# Designing a minibinder for a YokE-like PH domain

A binder that lies across β-strands and neighbouring helices has to solve two chemical problems at once: covering exposed aromatic and aliphatic side chains, and accommodating the charges and backbone groups among them. The YokE-like PH domain-containing protein from Bacillaceae presents such a surface, here to a 73-residue minibinder.

Target sequence: MELERHQYVKFRREMDPINLEQKHIEDVCYVSLYEDKIVTEEQEYKIHQVFDLSYRMLSEEYGFFYLHTSKGVMTLNVKDEPIEFIKKFREVEQK

Starting binder: NEEDDEEVPEDGVNLRRYRRAARRAFADGDVERLRAAISSFRIASAIHPENRAPQERMGAFMERLLAELEARQ

All structures and binding outcomes here come from computation, not experiment. Each variant is built from, and compared with, the best design so far, called the template. Substitutions always refer to the binder.

## 1. N14Y and A37Y

Loop residue N14 forms a backbone hydrogen bond with target D52, and A37, in helix 3, rests against target F51. With tyrosine at both positions, predicted affinity decreases sharply. No reliable complex emerges, and the template stands. Either ring could crowd the interface, but their effects cannot be separated.

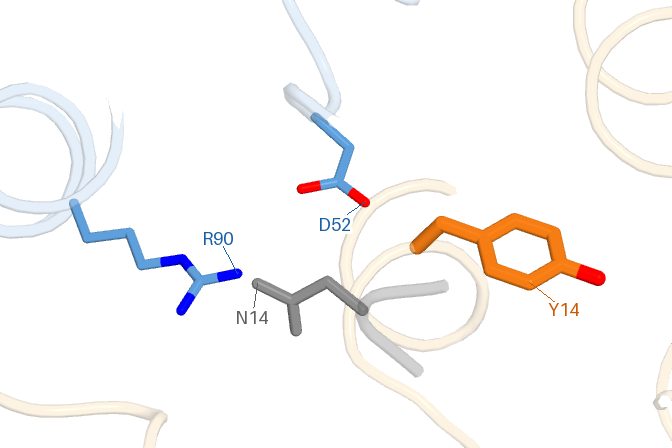
N14Y beside target D52 and R90, with the old side chain gray, the new one orange and target residues blue. The close-ups each come from a single predicted structure, whose polar contacts are dashed; the description keeps to bonds found in a majority of the models.

## 2. N14M

Methionine alone replaces N14, the loop's link to target D52. Computed binding goes down steeply, leaving no dependable model of the complex. That link involves backbone, yet the side chain evidently matters. A longer, nonpolar group may be a poor fit beside charged target D52 and R90.

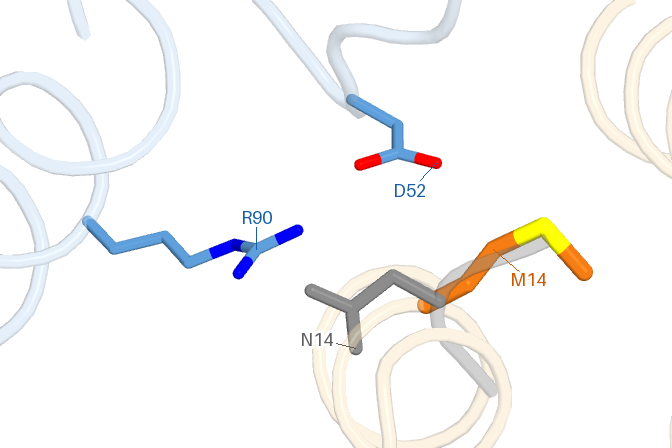
N14M with target D52 and R90.

## 3. R33N and A37M

In helix 3, R33 hydrogen-bonds to the backbone of target H48, while A37 touches target F51. Predicted affinity decreases, so neither substitution is kept. N33 only grazes target F51 and S70. M37 still meets F51, but binder A21 no longer does. The larger residue at 37 may push the helices off that ring, though N33 could also be responsible.

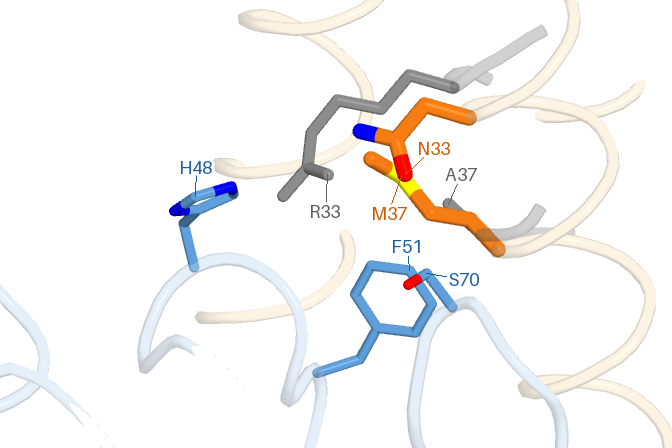
R33N and A37M with target H48, F51 and S70.

## 4. S40Y

S40 is another small helix 3 residue lying against target F51. Tyrosine here brings a large decrease in predicted affinity, and the binder has no convincing placement. The helix probably sits too close to the target to admit a ring at this position.

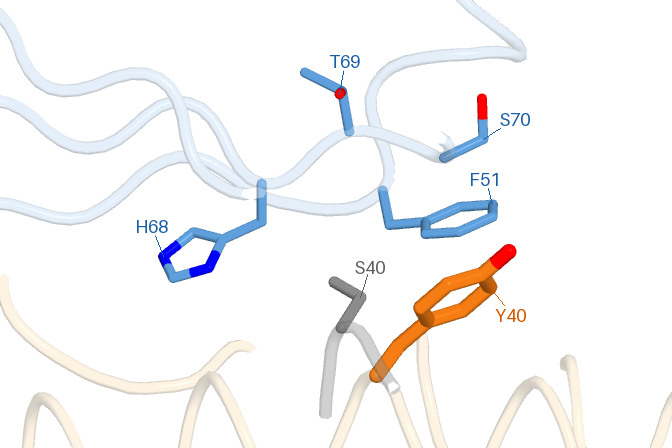
S40Y among target F51, H68, T69 and S70.

## 5. R17E and A44D

R17, in helix 2, hydrogen-bonds to the backbone of target F51, touches F51, F89 and E93, and forms a salt bridge with E93. A44, in helix 3, sits against target H68. Computed binding goes far down, with no trustworthy complex to inspect. The variant both reverses a charge and adds one at a nonpolar contact, so the cause is ambiguous.

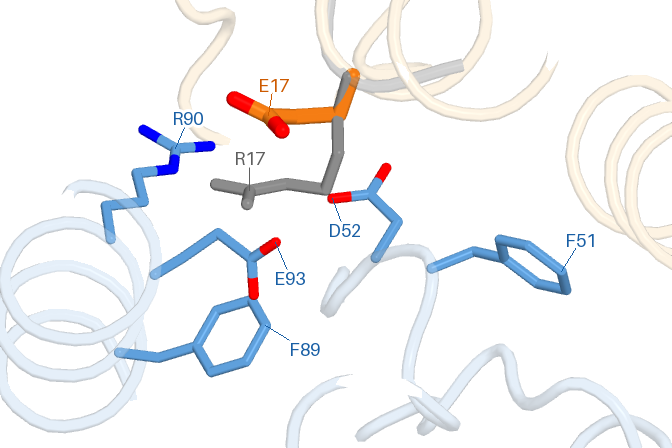
R17E, overlaid on the template's pose, with target F51, D52, F89, R90 and E93.

## 6. Y18E and R33M

Y18, in helix 2, lies against target F51 and D52, and R33 reaches the backbone of target H48. Predicted affinity decreases greatly, and the bound arrangement becomes uncertain. Replacing a ring with a carboxylate next to D52 could cost packing and add repulsion, although this pair alone cannot establish that.

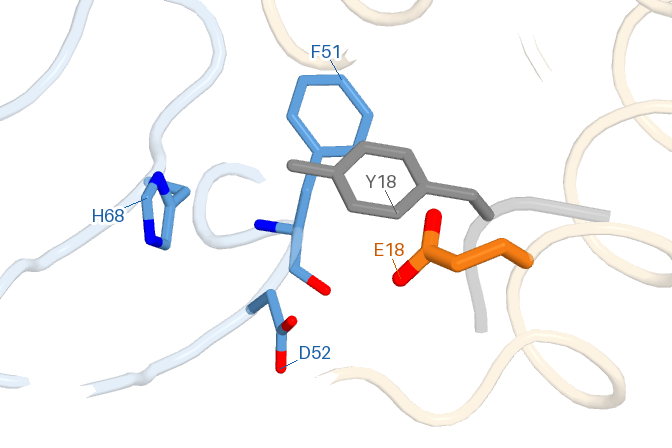
Y18E, overlaid on the template's pose, with target F51, D52 and H68.

## 7. H48L

The binder's own H48, in the loop after helix 3, touches and hydrogen-bonds to target S54. With leucine, computed binding goes down, and the template is unchanged. L48 retains the contact but cannot make the hydrogen bond, and binder E10 loses touch with target I86. The serine hydroxyl likely favors a polar partner.

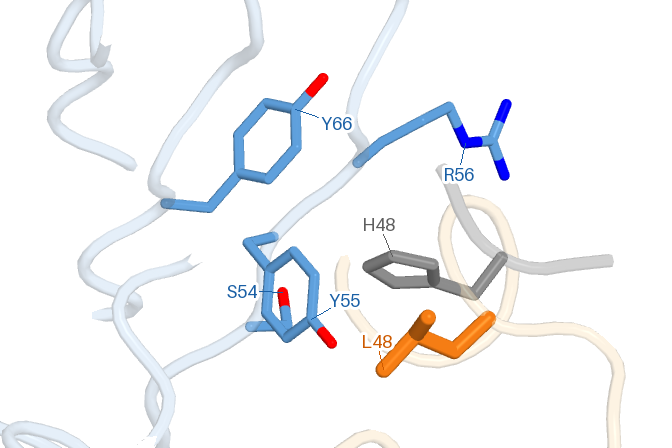
Binder H48L with target S54, Y55, R56 and Y66.

## 8. R33M and L69A

R33 hydrogen-bonds to the backbone of target H48, whereas L69, in helix 4, has no consistent target contact. Predicted affinity increases, and this variant becomes the template. M33 settles against target F51 and S70, A69 remains out of contact, and binder E10 gains a backbone-to-backbone hydrogen bond with target Y55.

Methionine plausibly covers F51 better than arginine or asparagine, though an indirect effect of L69A cannot be excluded. The result also points to Y18E as the likelier problem in variant 6.

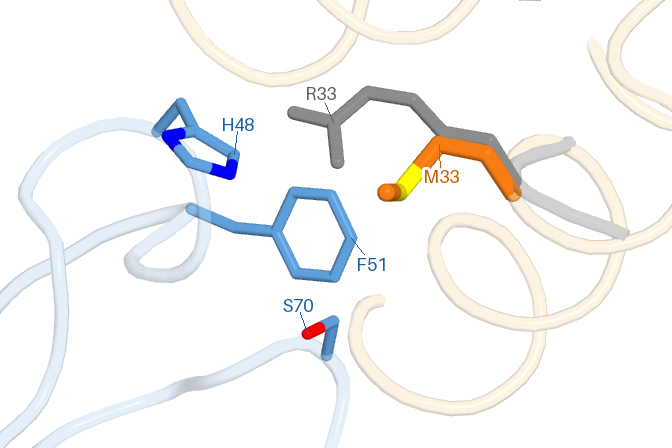
R33M with target H48, F51 and S70.

## 9. E10V

In the new template, loop residue E10 touches target Y55, I86 and K87, shares a backbone hydrogen bond with Y55, and forms a salt bridge with R90. Valine leaves predicted affinity essentially unchanged, so E10 stays. V10 contacts target I83, I86 and K87, while binder R17 gains a hydrogen bond to the backbone of target I47. These contacts may offset the lost polar ones.

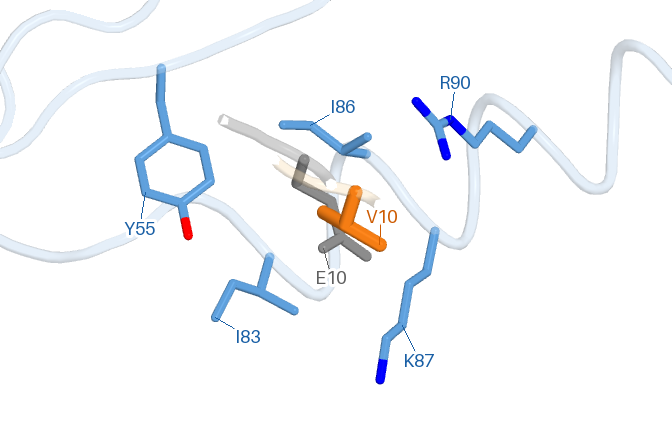
E10V with target Y55, I83, I86, K87 and R90.

## 10. N14D

Aspartate replaces N14, which still makes its backbone hydrogen bond with target D52. Computed binding goes up, and D14 joins the template. The hydrogen bond survives, and the new carboxylate forms a salt bridge with target R90, apparently outweighing the nearby negative charge of D52. Unlike tyrosine or methionine, aspartate preserves asparagine's compact, polar shape.

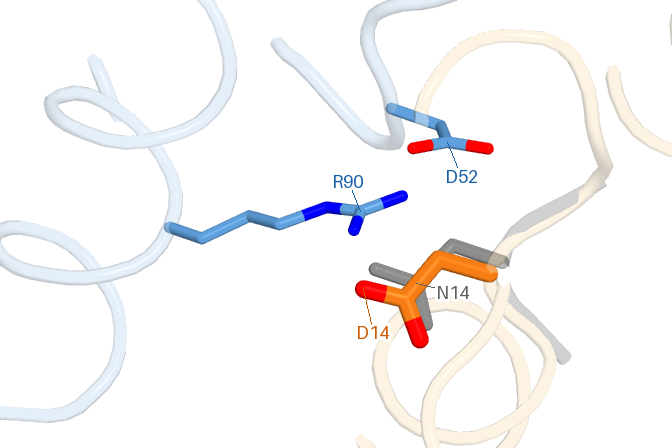
N14D with target D52 and R90.

## 11. R17Y

R17 hydrogen-bonds to the backbone of target F51, touches F89 and E93, and pairs with the charge of E93. Predicted affinity decreases steeply with tyrosine, which yields no credible complex and is not kept. A broad, rigid ring may not fit where a flexible side chain does.

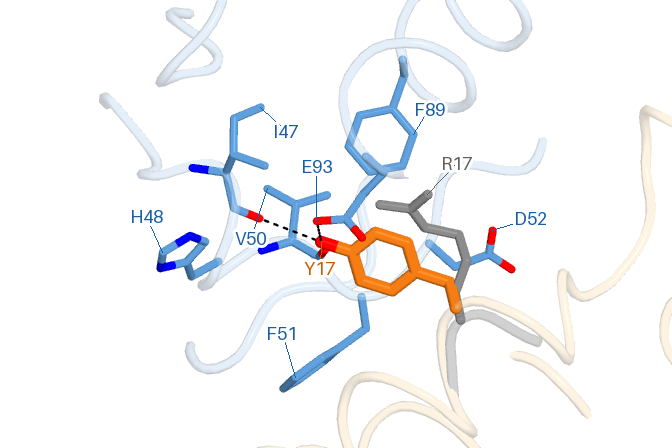
R17Y with target residues including F51, D52, F89 and E93.

## 12. H48Q

Glutamine replaces binder H48, the hydrogen-bond partner of target S54. Computed binding holds about level, and histidine is retained. Q48 keeps the bond to S54, adds one to the backbone of target Y55, and touches Y66. Elsewhere, binder D11 and Y18 gain contacts while V8 and E10 lose some. Together with H48L, this suggests that hydrogen bonding matters more here than the histidine ring.

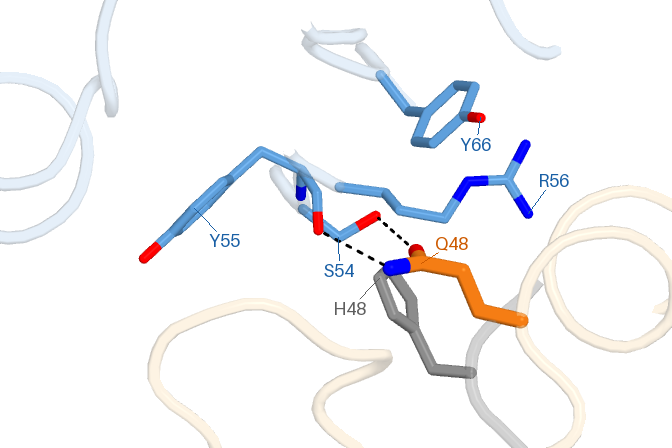
Binder H48Q with target S54, Y55, R56 and Y66.

## 13. R17E and Y18W

R17 engages the backbone of target F51 and the side chains of F89 and E93, while Y18 lies against F51 and D52. Predicted affinity increases, and both substitutions enter the template. W18 keeps tyrosine's contacts, extends to target H68 and hydrogen-bonds to D52. E17 touches target D52, F89 and E93, but now faces E93 with a like charge.

The binder's loop also adjusts: D11 gains a backbone hydrogen bond with target Y55, V8 loses its bond to R90, and E10 leaves I86 and K87. The larger indole, with its NH donor, may compensate for the lost E93 salt bridge, but neither substitution is tested alone. That salt bridge is evidently dispensable in this setting.

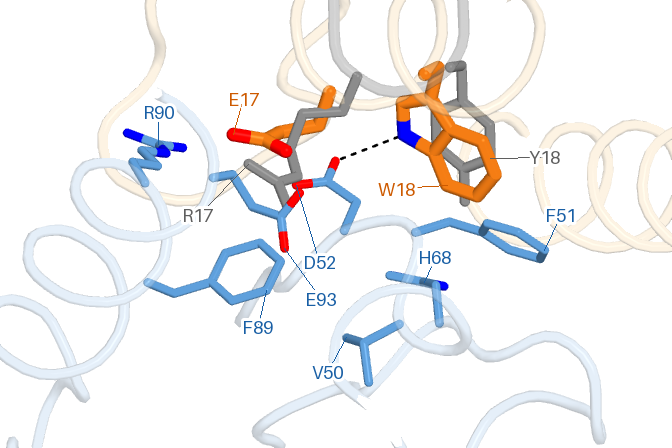
R17E and Y18W with target residues including F51, D52, H68, F89, R90 and E93.

## 14. E10M and W18L

E10 now hydrogen-bonds to target Y55 and touches I83. W18 spans target F51, D52 and H68 and hydrogen-bonds to D52. Computed binding goes down sharply, with no reliable placement, so the template stands. Because position 10 accepted valine earlier, suspicion falls on leucine, which lacks both the indole's breadth and its donor. E10M may still contribute.

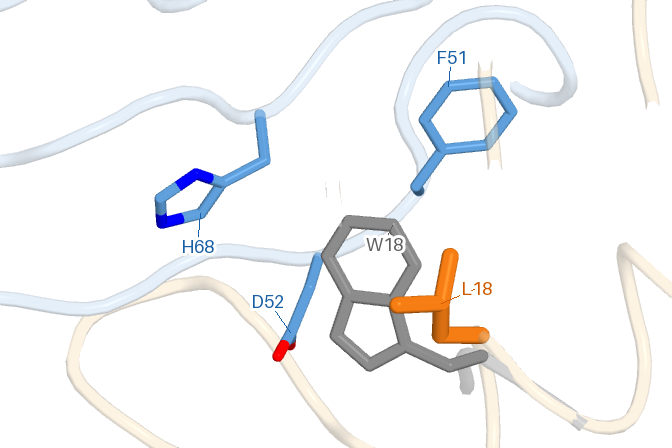
W18L, overlaid on the template's pose, with target F51, D52 and H68.

## 15. V8R and P9W

In the N-terminal loop, V8 touches target R90 and the backbone of P9 hydrogen-bonds to it. Predicted affinity decreases, and both substitutions are dropped. R8 has no lasting target contact, and W9 lies against R90 without the hydrogen bond. Repulsion between the arginines, or the loss of proline's rigidity, could unsettle the loop.

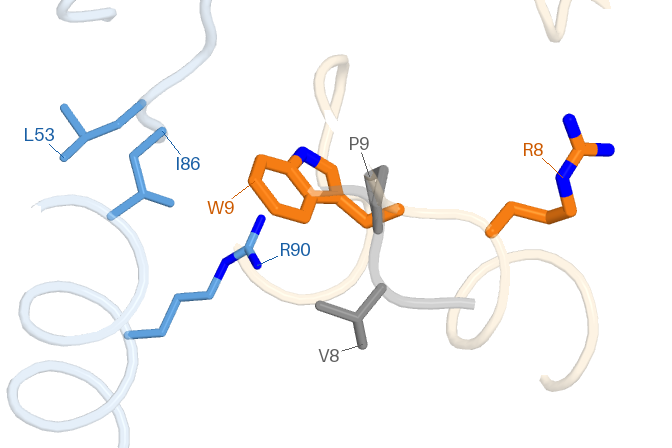
V8R and P9W with target L53, I86 and R90.

## 16. A44D

Aspartate alone replaces A44, whose methyl group rests on target H68. Computed binding goes down by a wide margin, and no dependable complex forms. This close contact probably lacks the room or the water that a carboxylate needs. A44D could thus account for the outcome of variant 5 by itself.

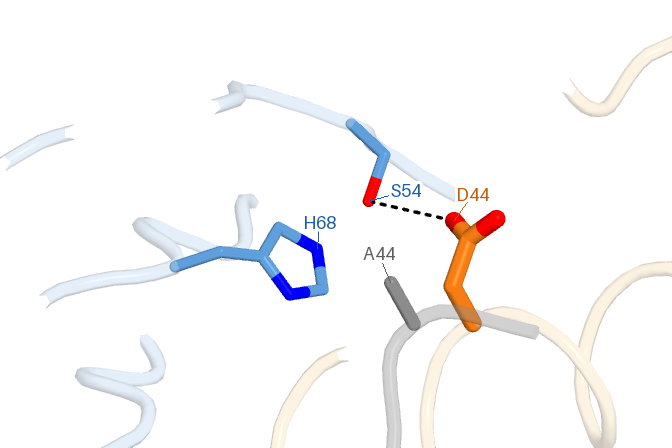
A44D with target S54 and H68.

## What the target wants from a binder

The best design is variant 13, which carries N14D, R17E, Y18W, R33M and L69A. Its modelled interface is confident, and its predicted affinity is far above that of the starting binder.

Final binder: NEEDDEEVPEDGVDLREWRRAARRAFADGDVEMLRAAISSFRIASAIHPENRAPQERMGAFMERLLAEAEARQ

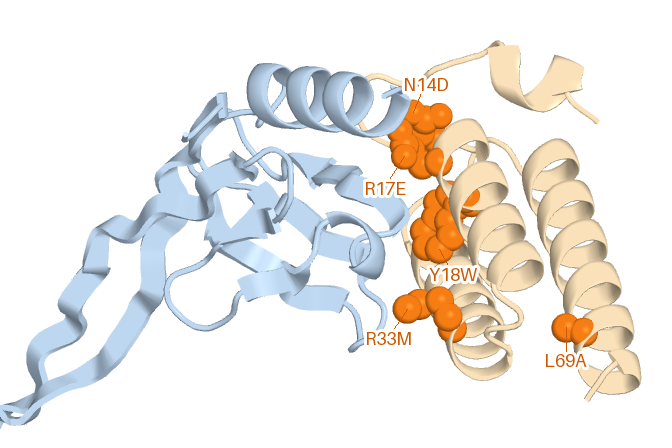
The final complex, with the target pale blue, the binder pale orange and side chains that differ from the start as orange spheres.

The predictions favor close coverage of target F51, shared by binder W18, A21, M33, A37 and S40. Position 18 appears to need an aromatic ring, with tryptophan also reaching target D52 and H68, and position 33 suits a flexible nonpolar side chain. Helix 3 seems to need small residues at 37, 40 and 44, while its I43 and I47 cover target V73 and Y66.

Around that patch, the predictions favor polar partners: a short acidic residue at 14 for target R90, a hydrogen-bonding side chain at binder position 48 for target S54, and a loop that retains V8 and P9 against R90. Position 10 tolerates glutamate or valine, and position 17 accepts arginine or, alongside W18, glutamate.

The clearest things to avoid are methionine at 14, tyrosine at 17 or 40, aspartate at 44 and leucine at 48. Paired substitutions also argue, less directly, against bulk at 14 or 37 and against removing the ring at 18.